# Binder design review: a bacterial DUF47 family protein

Target, a bacterial DUF47 family protein: MLSVFQSKGKEIQASLDSYLNRVEKSGLLFLEGVKAYLNKQDERLDIFCKDLSQLENEADELRREIKYKLYTYSLIPESRGDVLGLIETLDDVVDIAKKYVEQLSIERPFVPDCLEDLLLNLVELSQKAVEELVRGTRAFFTDIRIVNDYVNKVHFYEHEVDKLEEVIKRRIFSGDDIKDFCKKTHLRYFVERLAELSDVSEAVAERLAVYAIKRGL

Starting minibinder: SNFMQEIVYELDSHEMLEEMKKATKMLERMLKESGSKSKRAKEILKEIRRLLPQALEKVEAAVDRRDLEKAYEIAESYRIRIDRLADEFEALL

The predicted pose of the binder on its target:
């Protein structure tokens, strides 16, 4: 009478893996979008904006699916709360990545040639912060003892982004590369916005560290 | 230290218990609707009714002490036993 047993635990495991793949990809598309913008590849930038919008929708769908399964499949409240709290905070990474690449495609700030490499490096470091955050999140589920190693890497990349952000902003306002004050403030706005991906990644990593402590590390 | 494995064991233990509960209710309905006088079918259902509360108690006790691998092992053991009895019950009807 009983059917072949189908693991609902493995269903949630697969959904979580798929969700984390989307978070990781959001960091990659963020980097590729900024690269396309700096290289004047308007058609590619538009494709990356659409890809990020689709990715956000897919991440939202997976998050709702995971929530539904966790409440329907009778996981204890503490474990359910940890999983849900973590994936809800990770959503900020996907949202930030989409938001600022879209704003970049709309507002198109002037970037002088001499600052392009610095800006690209800032975005590359920000993508690395997301990558380490996702690895730390996977470690939380599989080997909590190494979570803090990844949290520390996120902090490292955030600090590197902060240093680079300051360098770029000083170049914008004390250099001669931009004459127009409106262009200076517009570029400064985007330098700060693009740096927010690493700030959000650090904030999520700090929450991840708290969850790791709560679970006995 | 493997939180995902703990989630899998806990969810699957509870799902196996729910499957056994549903199977027990189904067999009760089949016996009533069949009108069968089979002594063996009634004995099988009585044994399943005895096993199900034991499974519930032992699995929940293991979950309460957070021995989730053991909870899964217990649930699987009772699921196998009840499945064999359910198959015999169906053959008698």
């Amino acid at each position: 009478m009983l059917s072949v047993f189908q693991s609902k635990g493995k269903e949630i495991q697969a959904s979580l893996d798929s969700y984390l793949n989307r978070v990781e990809k959001s960091g990659l598309l963020f980097l590729e979008g900024v690269k396309a913008y700096l290289n004047k590849q308007d058609e590619r930038l538009d494709i990356f904006c659409k890809d990020l919008s689709q990715l956000e929708n897919e991440a939202d769908e997976l998050r709702r699916e995971i929530k539904y399964k966790l409440y329907t499949y009778s996981l204890i409240p503490e474990s359910r709360g940890d999983v849900l709290g973590l994936i809800e905070t990770l959503d900020d990474v996907v949202d930030i990545a989409k938001k600022y690449v879209e704003q970049l495609s709309i507002e198109r700030p002037f970037v002088p040639d001499c600052l392009e490499d610095l800006l690209l490096n800032l975005v590359e470091l920000s993508q690395k912060a997301v990558e380490e955050l996702v690895r730390g999140t996977r470690a939380f589920f599989t080997d909590i003892r190494i979570v803090n190693d990844y949290v520390n890497k996120v902090h490292f990349y955030e600090h590197e982004v902060d240093k680079l952000e300051e360098v770029i902003k000083r170049r914008i306002f004390s250099g001669d590369d931009i004459k127009d004050f409106c262009k200076k403030t517009h570029l400064r706005y985007f330098v700060e916005r693009l740096a927010e991906l690493s700030d959000v990644s650090e904030a999520v990593a700090e929450r991840l560290a708290v969850y790791a402590i709560k679970r006995g590390l | 230290s493997n939180f995902m494995q703990e989630i899998v064991y806990e969810l699957d233990s509870h799902e196996m218990l729910e499957e056994m509960k549903k199977a027990t209710k189904m067999l009760e309905r089949m016996l009533k609707e069949s009108g069968s006088k089979s002594k063996r079918a009634k004995e099988i259902l009585k044994e399943i009714r005895r096993l199900l509360p034991q499974a519930l108690e032992k699995v929940e006790a293991a979950v309460d002490r957070r021995d989730l691998e053991k909870a899964y092992e217990i649930a699987e053991s009772y699921r196998i036993r009840i499945d064999r009895l359910a198959d015999e019950f169906e053959a008698l009807l």

All structures here were computed, and each edit's effect was inferred from those predictions rather than measured.

## The binder's N-terminus and first helix

Following Ser1Gln, Asn2Val and Asp12Ser, the binder was predicted to bind less tightly than the starting design. Binder Asp12, in the first helix, had lain against the target's Phe5 and Ser7 and hydrogen-bonded to Ser7 and the backbone of Lys8 and Gly9. Serine kept only the Ser7 bond. Binder Gln1 lost contact with the target's Ile144, while Val2 stayed against the target's Thr142. The lost backbone bonds were a plausible cost, though no edit was isolated.

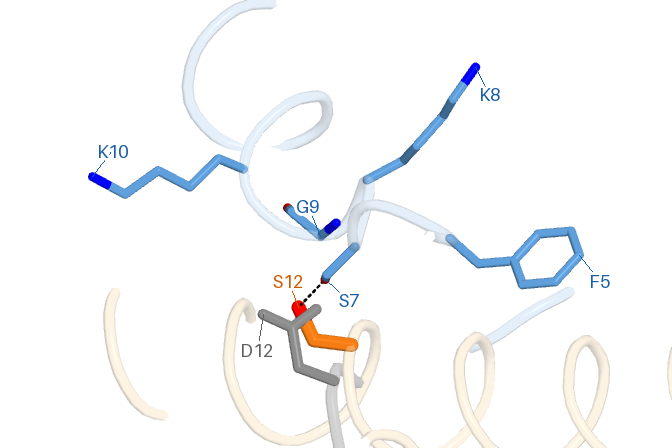
Asp12Ser beside the target's Phe5 and Ser7 to Lys10, with the old side chain gray, the new one orange and target residues blue. The close-ups each come from a single predicted structure, whose polar contacts are dashed; a bond that most other predictions lack is treated as absent in the text.

Due to Leu11Glu, Glu15Ala and Arg66Lys, the modelled interaction was undermined. Binder Glu11 gained a backbone hydrogen bond to the target's Ser74, but lost Leu75 and put a charge beside the target's hydrophobic Ile12 and Tyr73. Binder Ala15 could not form the salt bridge to the target's Lys8, and Lys66, in a binder loop, lost contact with the target's Ile76. Any of these could have contributed.

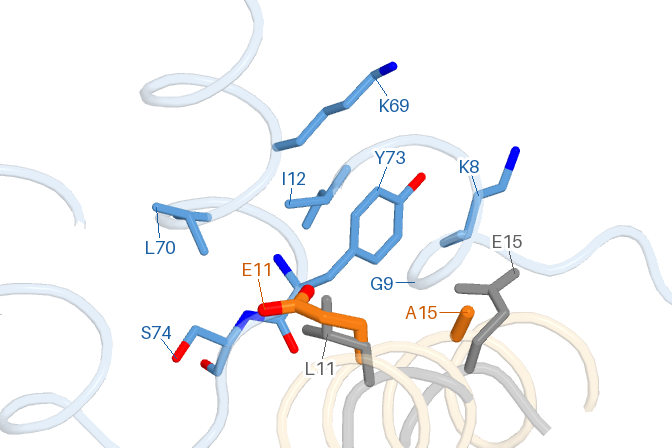
Leu11Glu and Glu15Ala near the target's Lys8, Gly9, Ile12, Tyr73 and Ser74.

Asn2Thr on the binder left predicted binding flat against the starting design, still the best design so far. Threonine stayed against the target's Thr142 and added a hydrogen bond to the backbone of Phe141. The binder's Glu15 also lost its salt bridge, so small changes may have cancelled. The edit was not kept.

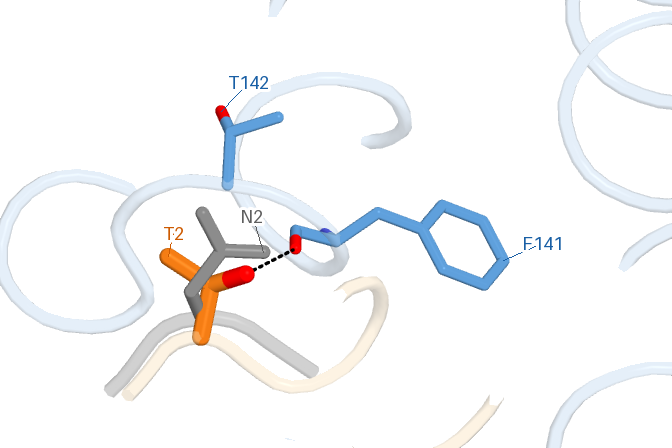
Asn2Thr beside the target's Phe141 and Thr142.

## Along the target's N-terminal loop

The Glu19Lys variant's predicted binding paralleled that of the best design so far. Binder Glu19 had rested against the target's Leu2, whereas lysine found no stable partner and the binder's Ala86 picked up Leu2. Tolerance of a charge reversal suggested that this first-helix position contributed little. The edit was set aside.

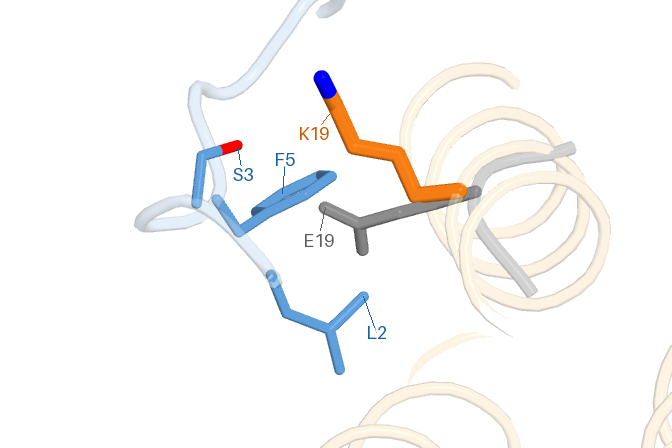
Glu19Lys near the target's Leu2, Ser3 and Phe5.

With Glu15Gln, binding was predicted to be better, and this variant became the best design so far. Binder Gln15 still lay against the target's Phe5 and Lys8, but exchanged the Lys8 salt bridge for hydrogen bonds to the backbone of Gln6 and Lys8. Unlike a carboxylate, an amide can donate as well as accept hydrogen bonds, which probably suited the loop's exposed backbone.

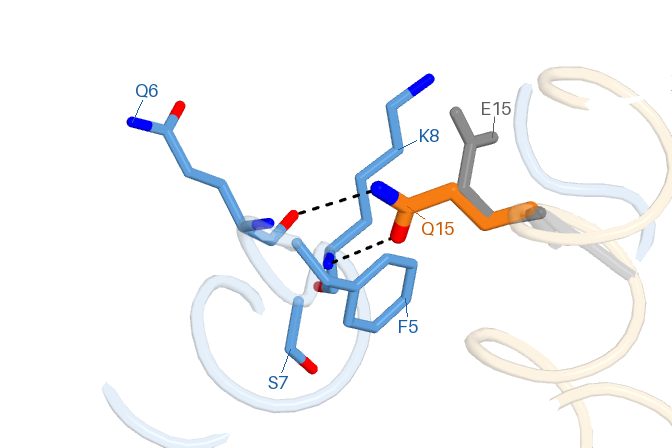
Glu15Gln beside the target's Phe5, Gln6, Ser7 and Lys8.

## Where the first helix meets the target's helices

For Phe3Lys, the computed call was worse. The binder's phenylalanine had nestled among the target's Ser79, Val83, Phe140, Phe141 and Arg215. Lysine kept the target's phenylalanines and formed a salt bridge with its Asp82, but lost Ser79, Val83 and Arg215. The salt bridge from binder Glu6 to the target's Arg215 also disappeared. A new charge pair apparently could not replace a ring filling this largely hydrophobic pocket.

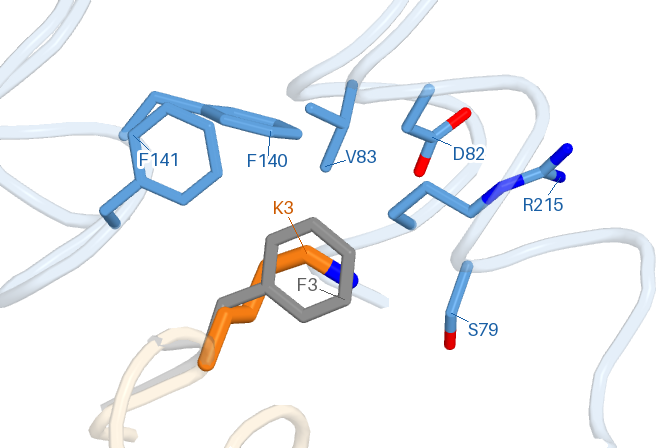
Phe3Lys among the target's Ser79, Asp82, Val83, Phe140, Phe141 and Arg215.

Following Val8Ser, the binder was predicted to bind far less tightly than the best design so far. Both side chains touched the target's Gly9, and the only loss was between binder Glu10 and the target's Ile76, so the contacts did not explain the size of the drop. Glycine leaves room for close packing, and valine may have covered that surface better than a small, polar serine.

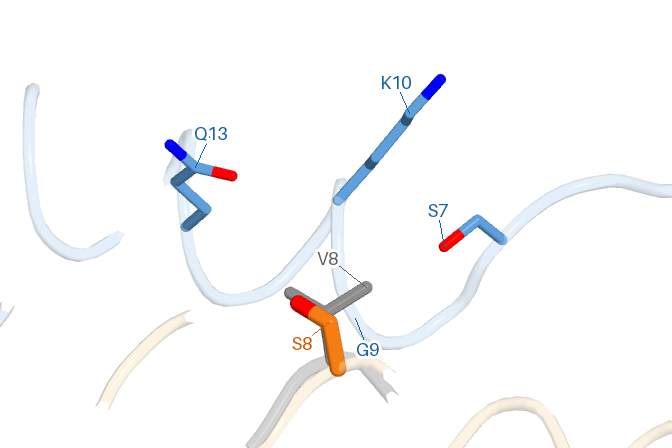
Val8Ser near the target's Ser7, Gly9, Lys10 and Gln13.

## The target's loops and the surfaces flanking them

Due to Glu10Asp, Leu11Ile and Arg79Tyr, the predicted interaction was reinforced, and all three were carried forward. Binder Asp10 hydrogen-bonded to the target's Ser74 and the backbone of Leu75, where glutamate had bonded to the backbone of Ile76. Binder Ile11 kept the target's Gly9, Ile12 and Tyr73, gaining Lys8 and Ser74 but losing Leu75, which the binder's His14 and Val63 now touched. In the binder's third helix, Tyr79 retained the target's Leu2 and Phe5 and moved its backbone hydrogen bond from Ser3 to Leu2. An aromatic ring plausibly suited those hydrophobic neighbours, but the gain belonged to the set.

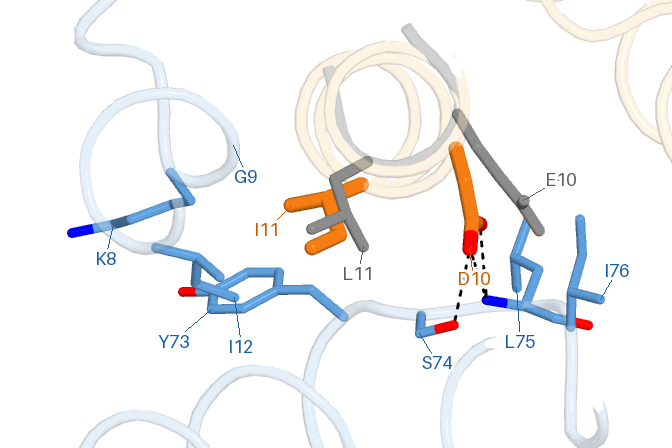
Leu11Ile and Glu10Asp near the target's Lys8, Gly9, Ile12 and Tyr73 to Ile76.

Phe3Met, Asp12Gln and Glu19Tyr on the binder sent predicted binding far below the best design so far. Binder Met3 kept most of the pocket but lost the target's Val83, and binder Glu6 again parted from the target's Arg215. Binder Gln12, like serine earlier, held only the bond to the target's Ser7. Binder Tyr19 left the target's Phe5 and merely grazed Leu2. The losses at positions 3 and 12 echoed earlier variants, though their shares could not be separated.

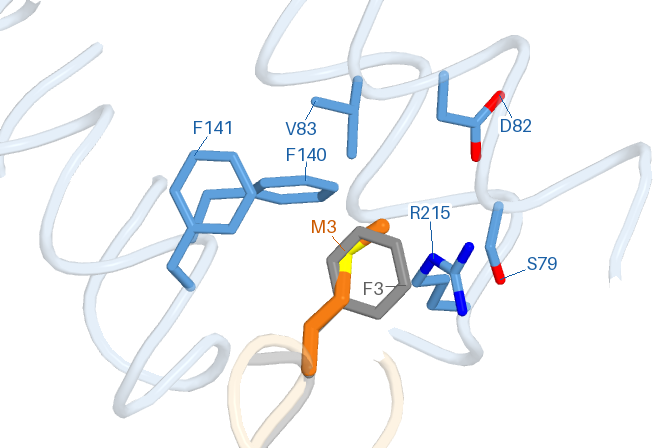
Phe3Met among the target's Ser79, Asp82, Val83, Phe140, Phe141 and Arg215.

The Ser1Asn, Asp12His and Arg66Glu variant's predicted binding underperformed the best design so far by a wide margin. Binder Asn1 settled against the target's Ile144, but Glu66 let go of the target's Ile76. Binder His12 kept the target's Ser7 while losing Phe5 and the backbone bonds to Lys8 and Gly9. Every replacement of Asp12 lost those bonds, suggesting that a short carboxylate fitted the backbone where this target helix begins. Each, however, came with other edits.

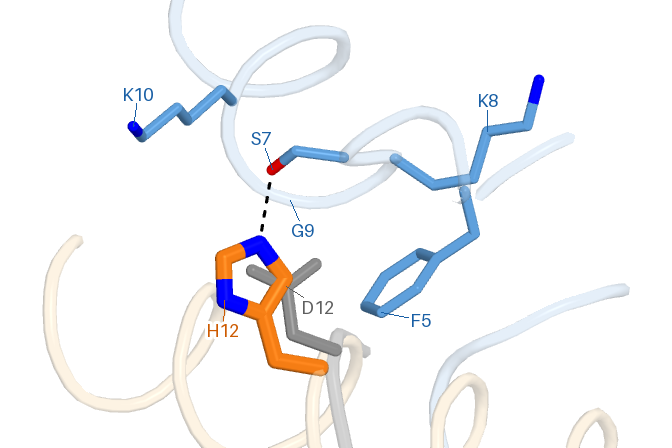
Asp12His beside the target's Phe5 and Ser7 to Lys10.

With Asn2Tyr, Ile11Trp and Gln15Trp, binding was expected to be far poorer. Binder Tyr2 rested on the target's Thr142, and Trp11 reached the backbone of the target's Lys69 while losing Ser74. Binder Trp15 kept its packing partners but gave up the hydrogen bonds to the target's Gln6 and Lys8. Lost polar pairing or crowding by the large rings could have been responsible.

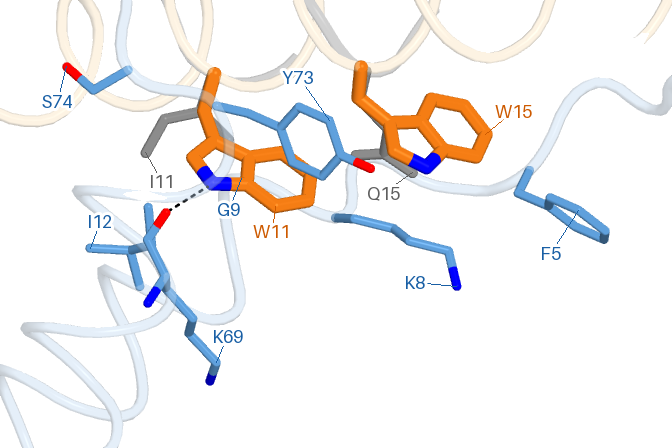
Ile11Trp and Gln15Trp near the target's Phe5, Lys8, Gly9, Ile12, Lys69 and Tyr73.

## Around the target's Met1 and along the first helix

For Met26Glu, the computed call was no difference, and the edit was not adopted. Glutamate lay against the target's Met1 as methionine had, suggesting that this first-helix position did not need a hydrophobic side chain.

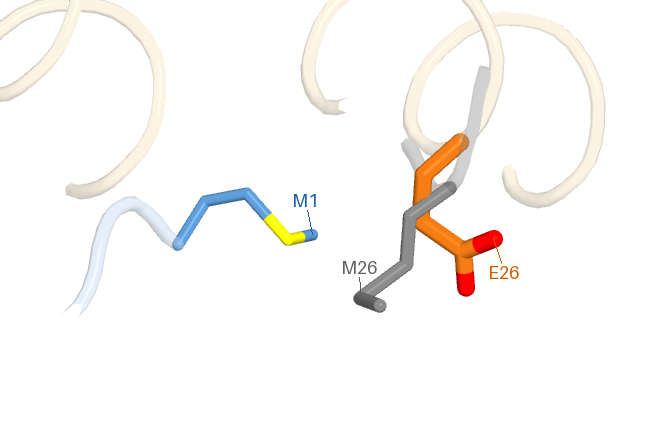
Met26Glu beside the target's Met1.

Following Asn2Thr, Asp10Asn and Met26Glu, the binder was predicted to bind more tightly, making this the best design so far. Binder Thr2 again bonded to the backbone of the target's Phe141, and Glu26 stayed against the target's Met1. Binder Asn10 released the target's Ser74 and shifted its backbone bond from Leu75 to Ile76, while the binder's Ile7 and Ile11 regained the target's Leu75. A neutral amide may have suited this partly hydrophobic loop. The other edits had each made little difference alone, but Asp10Asn was never tested separately, so a combined effect remained possible.

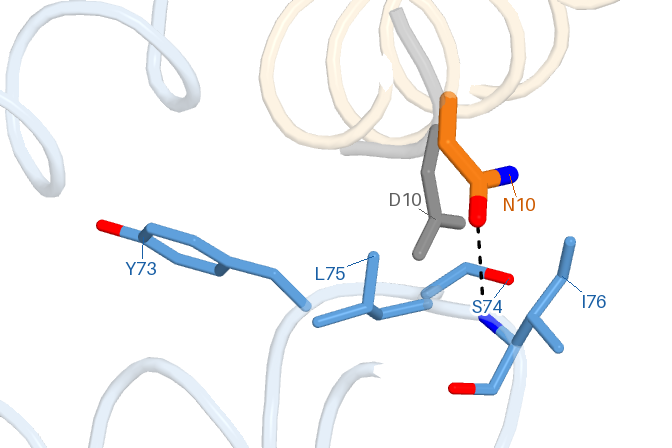
Asp10Asn beside the target's Tyr73, Ser74, Leu75 and Ile76.

Due to Asp87Met, the binder's third helix carried a hydrophobic side chain in place of an acid, and the predicted interaction was undisturbed. Aspartate had hydrogen-bonded to the backbone of the target's Met1, whereas methionine made no lasting contact. That bond at the chain's end seemed dispensable, and the edit was not kept.

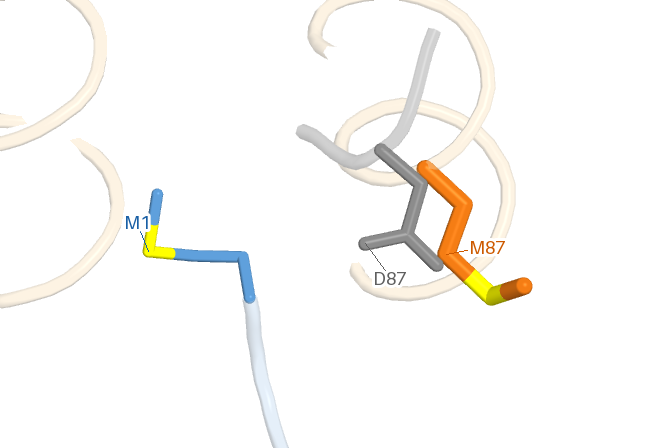
Asp87Met near the target's Met1.

Met4Leu, Gln15Leu and Met16Leu on the binder brought predicted binding down against the best design so far. Binder Leu4 preserved the contacts with the target's Gln13 and Phe141, and Leu16 stayed on the target's Phe5. Binder Leu15 kept its packing but could not hydrogen-bond to the backbone of the target's Gln6 and Lys8. That was the clearest loss, though its effect was not isolated.

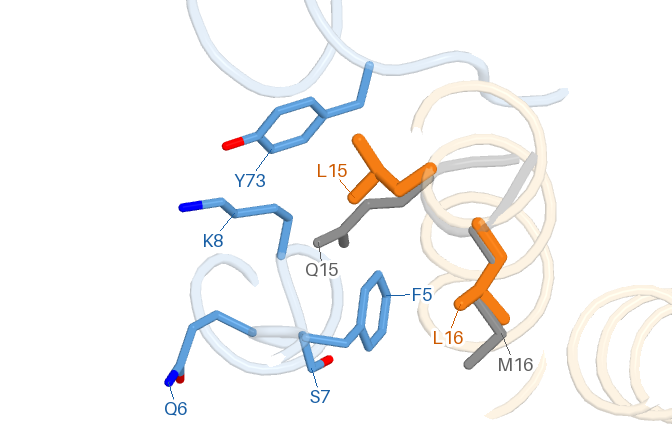
Gln15Leu and Met16Leu near the target's Phe5 to Lys8 and Tyr73.

## The interface as a whole

The best design overall carried Asn2Thr, Glu10Asn, Leu11Ile, Glu15Gln, Met26Glu and Arg79Tyr relative to the start. It was predicted to bind far better, with a confidently modelled interface.

Its sequence: STFMQEIVYNIDSHQMLEEMKKATKELERMLKESGSKSKRAKEILKEIRRLLPQALEKVEAAVDRRDLEKAYEIAESYYIRIDRLADEFEALL

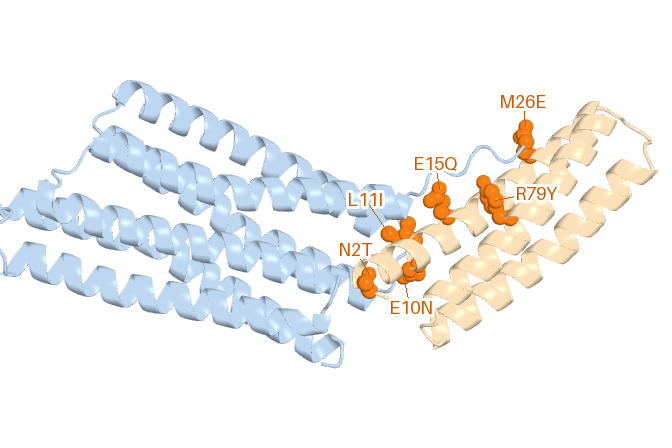
The final complex, with the target pale blue, the binder pale orange and side chains that differ from the start as orange spheres.

The predictions favored a binder whose first helix combined hydrophobic packing with hydrogen bonds to the target's backbone. Single edits gave the firmest support to binder Phe3 in the pocket formed by the target's Val83, Phe140 and Phe141, binder Val8 over the target's Gly9, and binder Gln15 along the target's Gln6 and Lys8.

Grouped edits favored, less certainly, binder Asp12 against the target's Lys8 and Gly9 backbone, an aliphatic Ile11 beside the target's Ile12 and Tyr73, Asn10 and Arg66 at the target's Ile76, and Tyr79 over the target's Leu2 and Phe5. Binder positions 2, 19, 26 and 87 each tolerated a lone substitution.

The predictions argued against lysine at binder position 3 and serine at 8. More tentatively, they disfavored replacing Asp12, putting a charge or a bulky ring at 11, and losing the amide at 15.